Designing a nanobody against a Streptosporangiaceae STAS domain protein

The nanobody covers a mostly helical surface of its target, a STAS domain-containing protein from Streptosporangiaceae. This surface mixes aromatic and aliphatic side chains with several arginines, and a glycine leaves a low spot along one helix.

Target sequence: MIVITSRETGRGTTEIAVRGDLDSVAAGELRRVLLGAGPAAVELDLSQVEFLDCAGARTLLWADGHLRAMNGTLTVVRPSRLVMRMLRLVEFDRYLSIEKVVGAGSPAPGD

Starting nanobody: QVQLQESGGGLVQAGGSLRLSCAASGSDVIIIFMGWYRQAPGKEREFVAGIVVYGHTFYADSVKGRFTISRDNDTVYLQMNSLKPEDTAVYYCAAVGLSDDGSNSKKFYWGQGTQVTVSS

All structures and binding effects described here are computed, and none has been measured. Residues are numbered sequentially along each chain, not by an antibody scheme. Each candidate mutates the binder and is compared with the reference, the best design so far, which is initially the starting nanobody.

1. Does mutating phenylalanine 33 to serine in CDR1 reduce affinity for the target? Result: Yes, predicted affinity falls sharply. In the reference, the ring rests against target Gly65, which has no side chain and lets a large group approach the helix. Serine probably leaves that space empty, although the candidate has no reliable binding pose to confirm it.

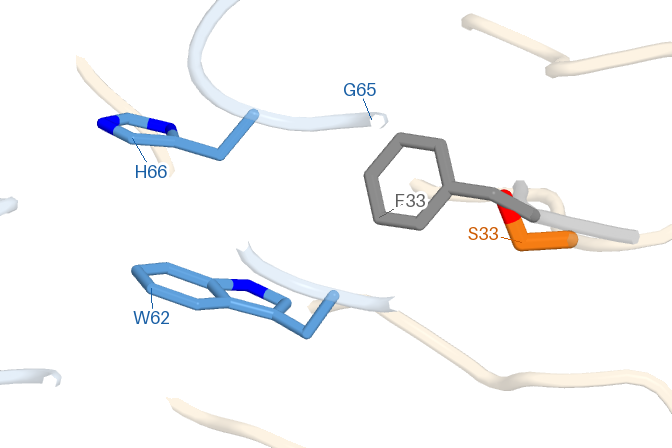
Phenylalanine 33 to serine is overlaid on the reference pose, with the old side chain gray, the new one orange, and target Trp62, Gly65 and His66 blue. Only one of the repeated predictions is pictured each time, with dashes for its possible hydrogen bonds; some don't hold up in repeat predictions, and the text doesn't count them.

2. Are valine 52 to methionine and histidine 56 to glutamate, both in CDR2, tolerated without loss of affinity? Result: No, much of the predicted affinity is lost. Binder Val52 lies against target Leu61 and Trp62, while binder His56 touches and hydrogen-bonds to target Arg58. Glutamate could in principle pair with that arginine, but no dependable pose emerges, and either mutation could be responsible.

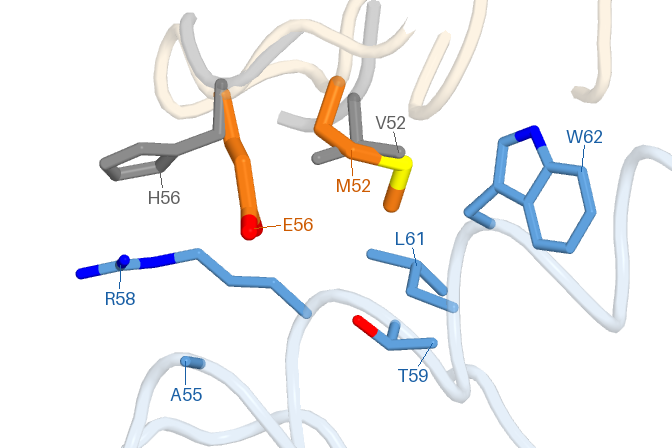
Valine 52 to methionine and histidine 56 to glutamate are overlaid on the reference pose near target Arg58, Leu61 and Trp62.

3. Would valine 52 to leucine with phenylalanine 58 to methionine, both in CDR2, compromise binding? Result: Yes, modelled binding is severely compromised. Both original residues touch target Trp62, and the phenylalanine also reaches target Arg31, Arg58 and Thr59. The candidate cannot be placed with confidence. Since both replacements are hydrophobic, the loss suggests that shape matters here too.

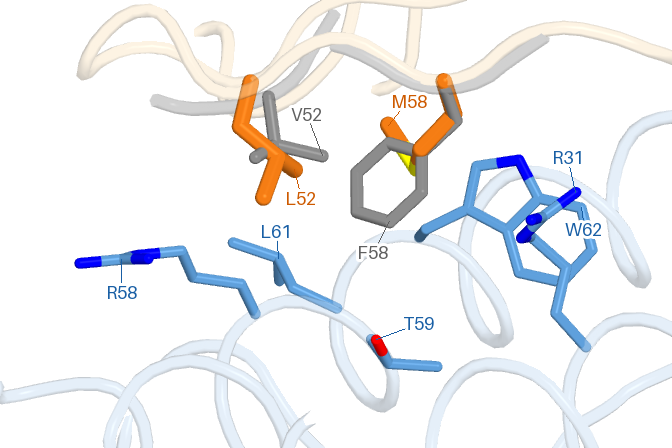
Valine 52 to leucine and phenylalanine 58 to methionine are overlaid on the reference pose near target Arg31, Arg58, Leu61 and Trp62.

4. Do valine 53 to alanine in CDR2 and lysine 106 to arginine in CDR3 reduce affinity? Result: Yes, computed affinity drops steeply. Alanine gives up valine's packing against target Phe92. Arginine keeps lysine's salt bridge to target Asp64 and hydrogen bond to the target's Tyr95 backbone, and adds contacts with target Leu96 and Ser97. It also presses against the like-charged target Arg68, which may offset those additions.

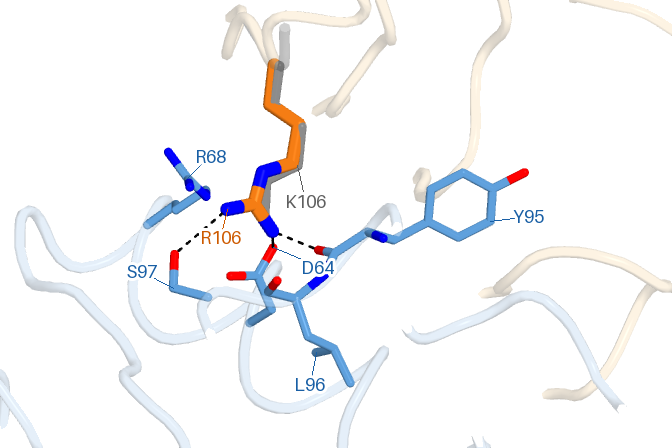
Lysine 106 to arginine is shown with target Asp64, Arg68, Tyr95, Leu96 and Ser97.

5. Is phenylalanine 33 to tyrosine tolerated without loss of affinity? Result: Yes, and predicted affinity even improves. The ring still covers target Gly65 and now meets target Trp62, while binder Arg45 in the framework gains contact with target Met70. The added hydroxyl plausibly extends the side chain's reach while preserving its flat fit. This candidate becomes the reference.

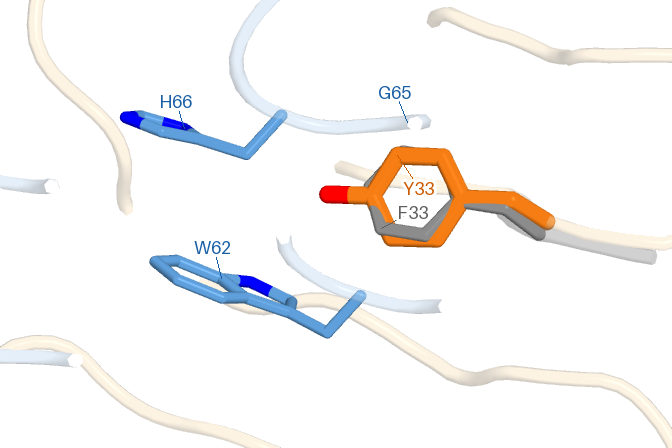
Phenylalanine 33 to tyrosine is shown with target Trp62, Gly65 and His66.

6. Would tyrosine 33 to lysine compromise binding? Result: Yes, binding is predicted to be far weaker. The ring lying against target Trp62 and Gly65 gives way to a flexible, charged chain, and no trustworthy pose results. Lysine probably covers this patch poorly, and burying its charge would be costly.

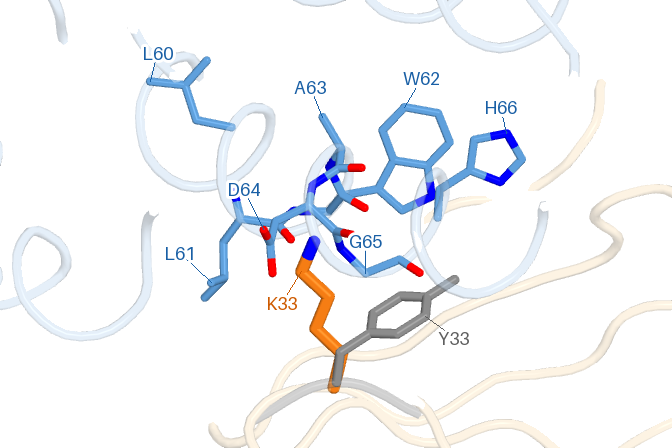
Tyrosine 33 to lysine is overlaid on the reference pose beside target Leu60 through His66.

7. Does valine 53 to alanine on its own reduce affinity? Result: Yes, predicted affinity decreases. Valine sits against target Phe92, whereas the shorter alanine only grazes it and target Leu61. Framework packing against target His66 and Met70 also diminishes. Lost hydrophobic contact is the likely cause, and it may explain part of candidate 4's larger decline.

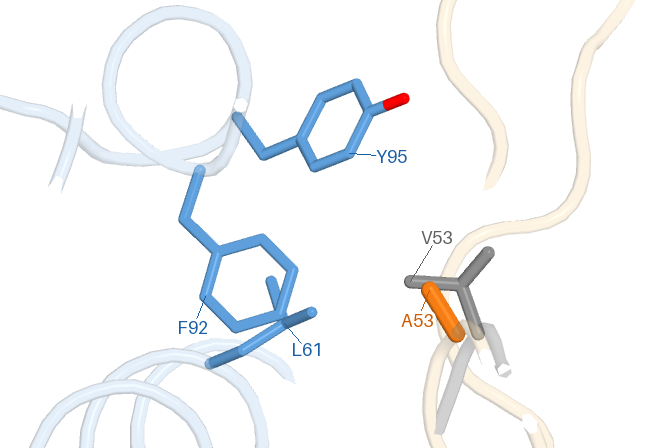
Valine 53 to alanine is shown with target Leu61, Phe92 and Tyr95.

8. Is phenylalanine 58 to leucine tolerated without loss of affinity? Result: No, the computed loss is large. Leucine still reaches target Arg31 and Trp62 but misses target Arg58 and Thr59, and binder His56 loses its hydrogen bond to target Arg58. A broad ring appears to span this patch in a way that a branched chain cannot.

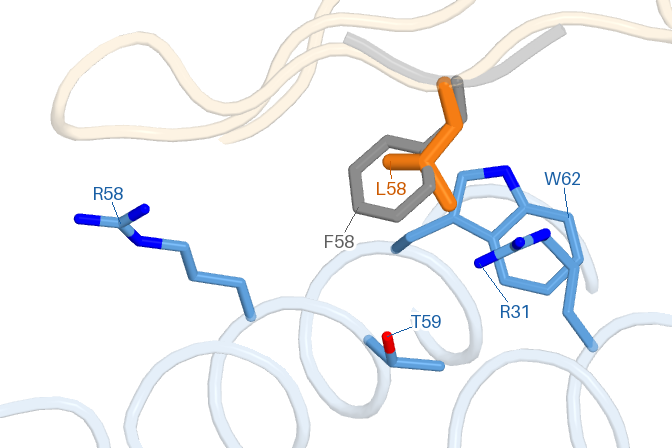
Phenylalanine 58 to leucine is shown with target Arg31, Arg58, Thr59 and Trp62.

9. Would histidine 56 to phenylalanine, with glycine 97 to alanine in CDR3, compromise binding? Result: No, the pair strengthens predicted binding. Phenylalanine stays against target Arg58 without histidine's hydrogen bond, and binder Arg45 loses touch with target Met70. Binder position 97 has no lasting target contact before or after. The ring may suit arginine's flat, charged end, or alanine may stiffen CDR3, but their effects cannot be separated. Both mutations enter the reference.

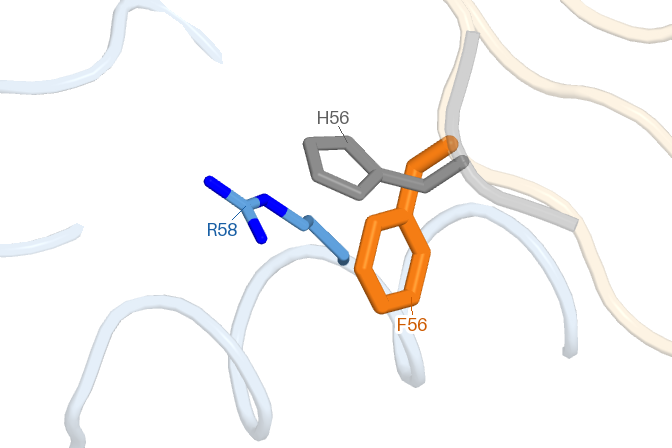
Histidine 56 to phenylalanine is shown with target Arg58.

10. Do isoleucine 32 to leucine in CDR1 and asparagine 104 to glutamine in CDR3 reduce affinity? Result: Yes, modelled affinity declines. Leucine contacts target Tyr95 as isoleucine does, and glutamine, like asparagine, only brushes target Arg94. The contacts do not explain this loss.

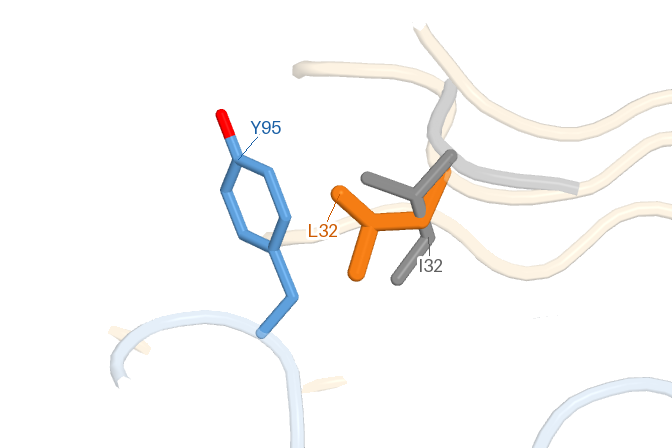
Isoleucine 32 to leucine is shown with target Tyr95.

11. Is tyrosine 33 to asparagine, with tyrosine 54 to phenylalanine in CDR2, tolerated without loss of affinity? Result: No, predicted affinity is far lower. Asparagine trades packing against target Trp62 and Gly65 for a hydrogen bond to the target's Leu61 backbone, and binder Val96 parts from target Arg68. Either ring at position 54 meets target Phe92, so position 33 is the likelier cause, though it is not tested alone here.

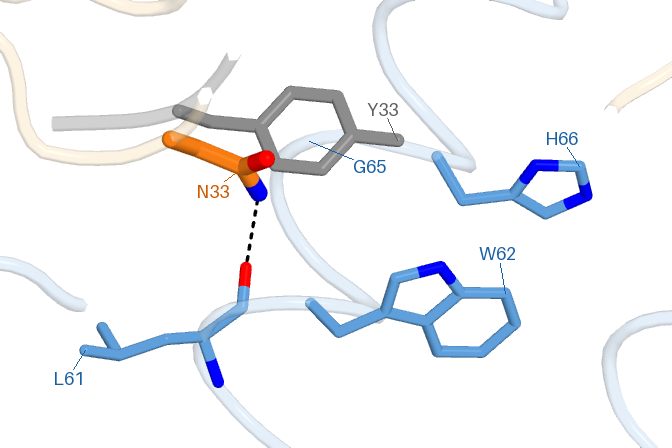
Tyrosine 33 to asparagine is shown with target Leu61, Trp62, Gly65 and His66.

12. Would valine 53 to isoleucine, with phenylalanine 108 to glycine in CDR3, compromise binding? Result: No, computed binding is stronger. Valine touches target Phe92 and Tyr95 in the reference, and isoleucine keeps only the latter. Glycine gives up the ring's packing against target Arg68 and Ala69. Binder Tyr33 shifts from target Trp62 to His66, binder Tyr54 gains target Tyr95, and binder Val96 gains target Gly65. The charge of binder Lys106 also no longer sits close to that of target Arg68. This resettling may explain the gain, but neither mutation can be credited alone. Both join the reference.

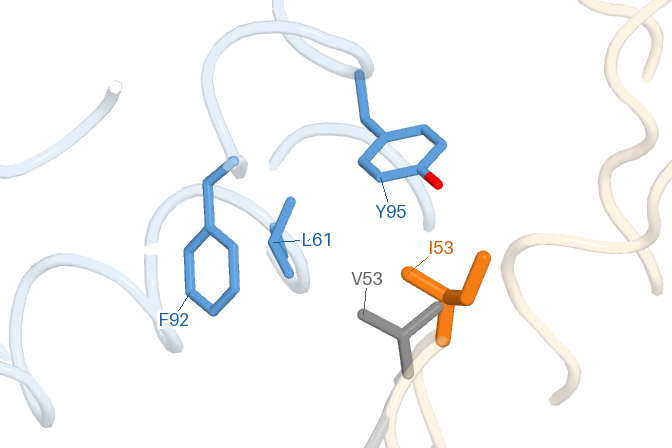
Valine 53 to isoleucine is shown with target Leu61, Phe92 and Tyr95.

13. Do tyrosine 33 to tryptophan and phenylalanine 56 to leucine reduce affinity? Result: Yes, predicted affinity falls greatly. Both positions keep their contacts, with tryptophan adding target Trp62 and leucine adding target Phe92. However, binder Ile32, Val52 and Phe58 lose target Tyr95, Trp62 and Arg31, respectively. The bulkier ring may displace its neighbors, or leucine may partner target Arg58 less well.

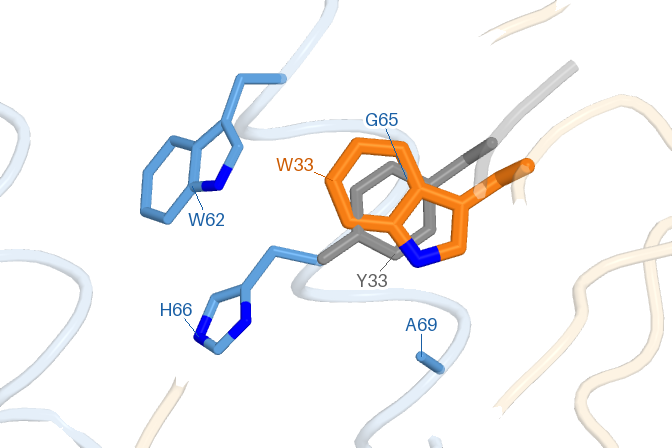
Tyrosine 33 to tryptophan is shown with target Trp62, Gly65, His66 and Ala69.

14. Are tyrosine 33 to proline and valine 52 to isoleucine tolerated without loss of affinity? Result: No, a large loss is expected. Proline keeps target Gly65 but loses His66, while isoleucine adds target Arg58 to valine's contacts. Packing shifts elsewhere too, with binder Ile53 gaining target Leu61 and Phe92 and binder Tyr54 losing target Tyr95. Proline may strain the backbone, or isoleucine may crowd its site.

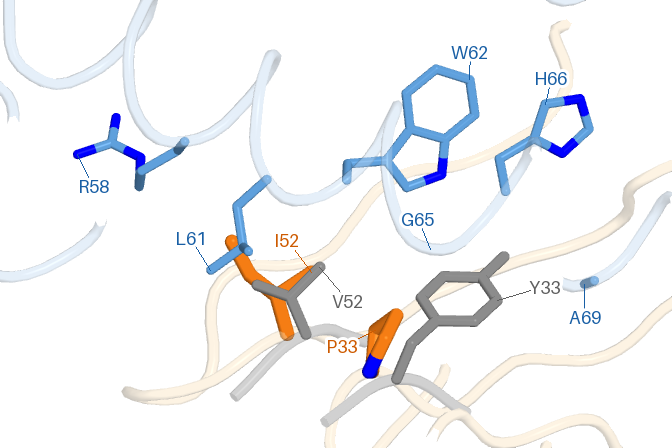
Tyrosine 33 to proline and valine 52 to isoleucine are shown with target Arg58, Leu61, Trp62, Gly65 and His66.

15. Would tyrosine 33 to serine, with valine 96 to tyrosine in CDR3, compromise binding? Result: Yes, predicted binding suffers badly. Serine scarcely reaches target Gly65 and loses His66. The new tyrosine hydrogen-bonds to target Asp64 but drops valine's contact with target Ala69, and binder Lys106 loses packing against target Asp64 and Arg68. A ring at position 96 apparently cannot stand in for one at 33.

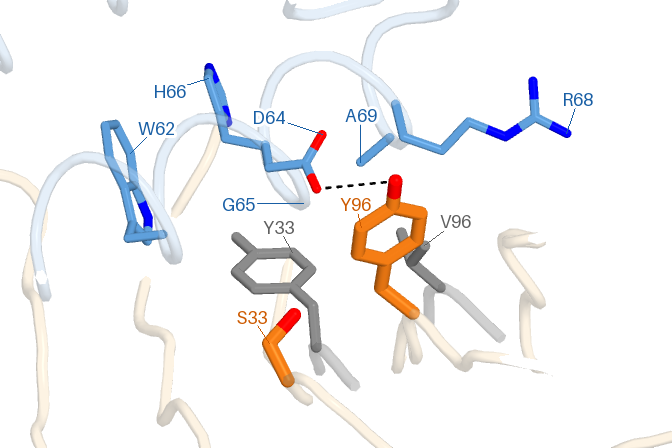
Tyrosine 33 to serine and valine 96 to tyrosine are shown with target Asp64, Gly65, His66, Arg68 and Ala69.

16. Do tyrosine 33 to leucine and phenylalanine 58 to asparagine reduce affinity? Result: Yes, computed affinity is much lower. Leucine keeps target Gly65 but loses His66. Asparagine touches target Trp62 and hydrogen-bonds to target Arg31, but no longer reaches target Arg58 or Thr59. Target Arg31 also gains a backbone hydrogen bond with binder Tyr59 and a salt bridge with binder Asp61, yet these polar links seem unable to make up for the missing rings.

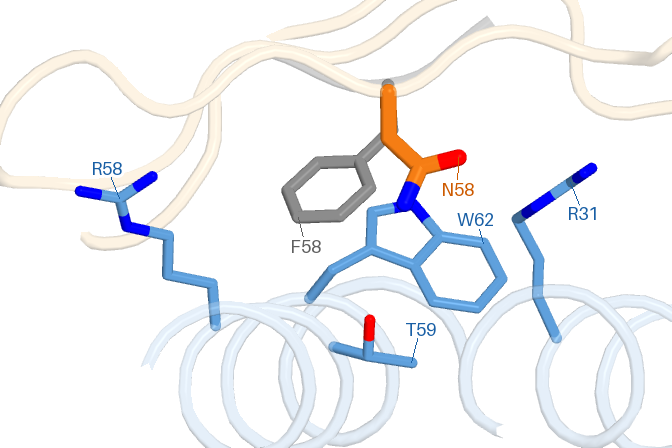
Phenylalanine 58 to asparagine is shown with target Arg31, Arg58, Thr59 and Trp62.

The best design is candidate 12, which has a confidently modelled interface and is predicted to bind far better than the starting nanobody. It carries phenylalanine 33 to tyrosine, valine 53 to isoleucine, histidine 56 to phenylalanine, glycine 97 to alanine and phenylalanine 108 to glycine.

Final sequence: QVQLQESGGGLVQAGGSLRLSCAASGSDVIIIYMGWYRQAPGKEREFVAGIVIYGFTFYADSVKGRFTISRDNDTVYLQMNSLKPEDTAVYYCAAVALSDDGSNSKKGYWGQGTQVTVSS

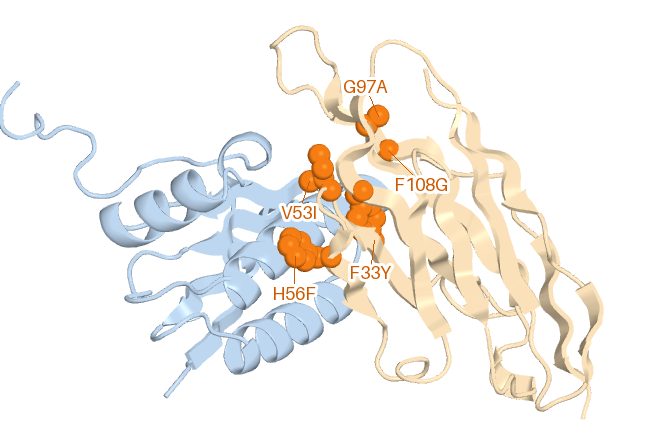
The final complex shows the target in pale blue and the binder in pale orange, with side chains that differ from the start as orange spheres.

Against this target, the predictions favor well-fitted aromatic rings, most clearly binder Tyr33 over target Gly65 and His66, and binder Phe58 across target Arg31, Arg58, Thr59 and Trp62. They also favor a branched hydrophobic residue larger than alanine at binder position 53. In the binder, Phe56 with Ala97, and Ile53 with Gly108, are supported only as pairs. Binder Ile32, Val52 and Lys106 seem worth keeping, though each is changed only alongside another residue. Framework Tyr37, Phe47 and Trp110 also carry the modelled interface but remain untested.

The predictions disfavor replacing the ring at binder position 33 or 58 with a small, flexible or aliphatic side chain, and they give no support to tryptophan at 33 or to enlarging Val52. Extra hydrogen bonds do not rescue candidates that give up those rings, so the favored course is to preserve close aromatic packing along the target's helices first.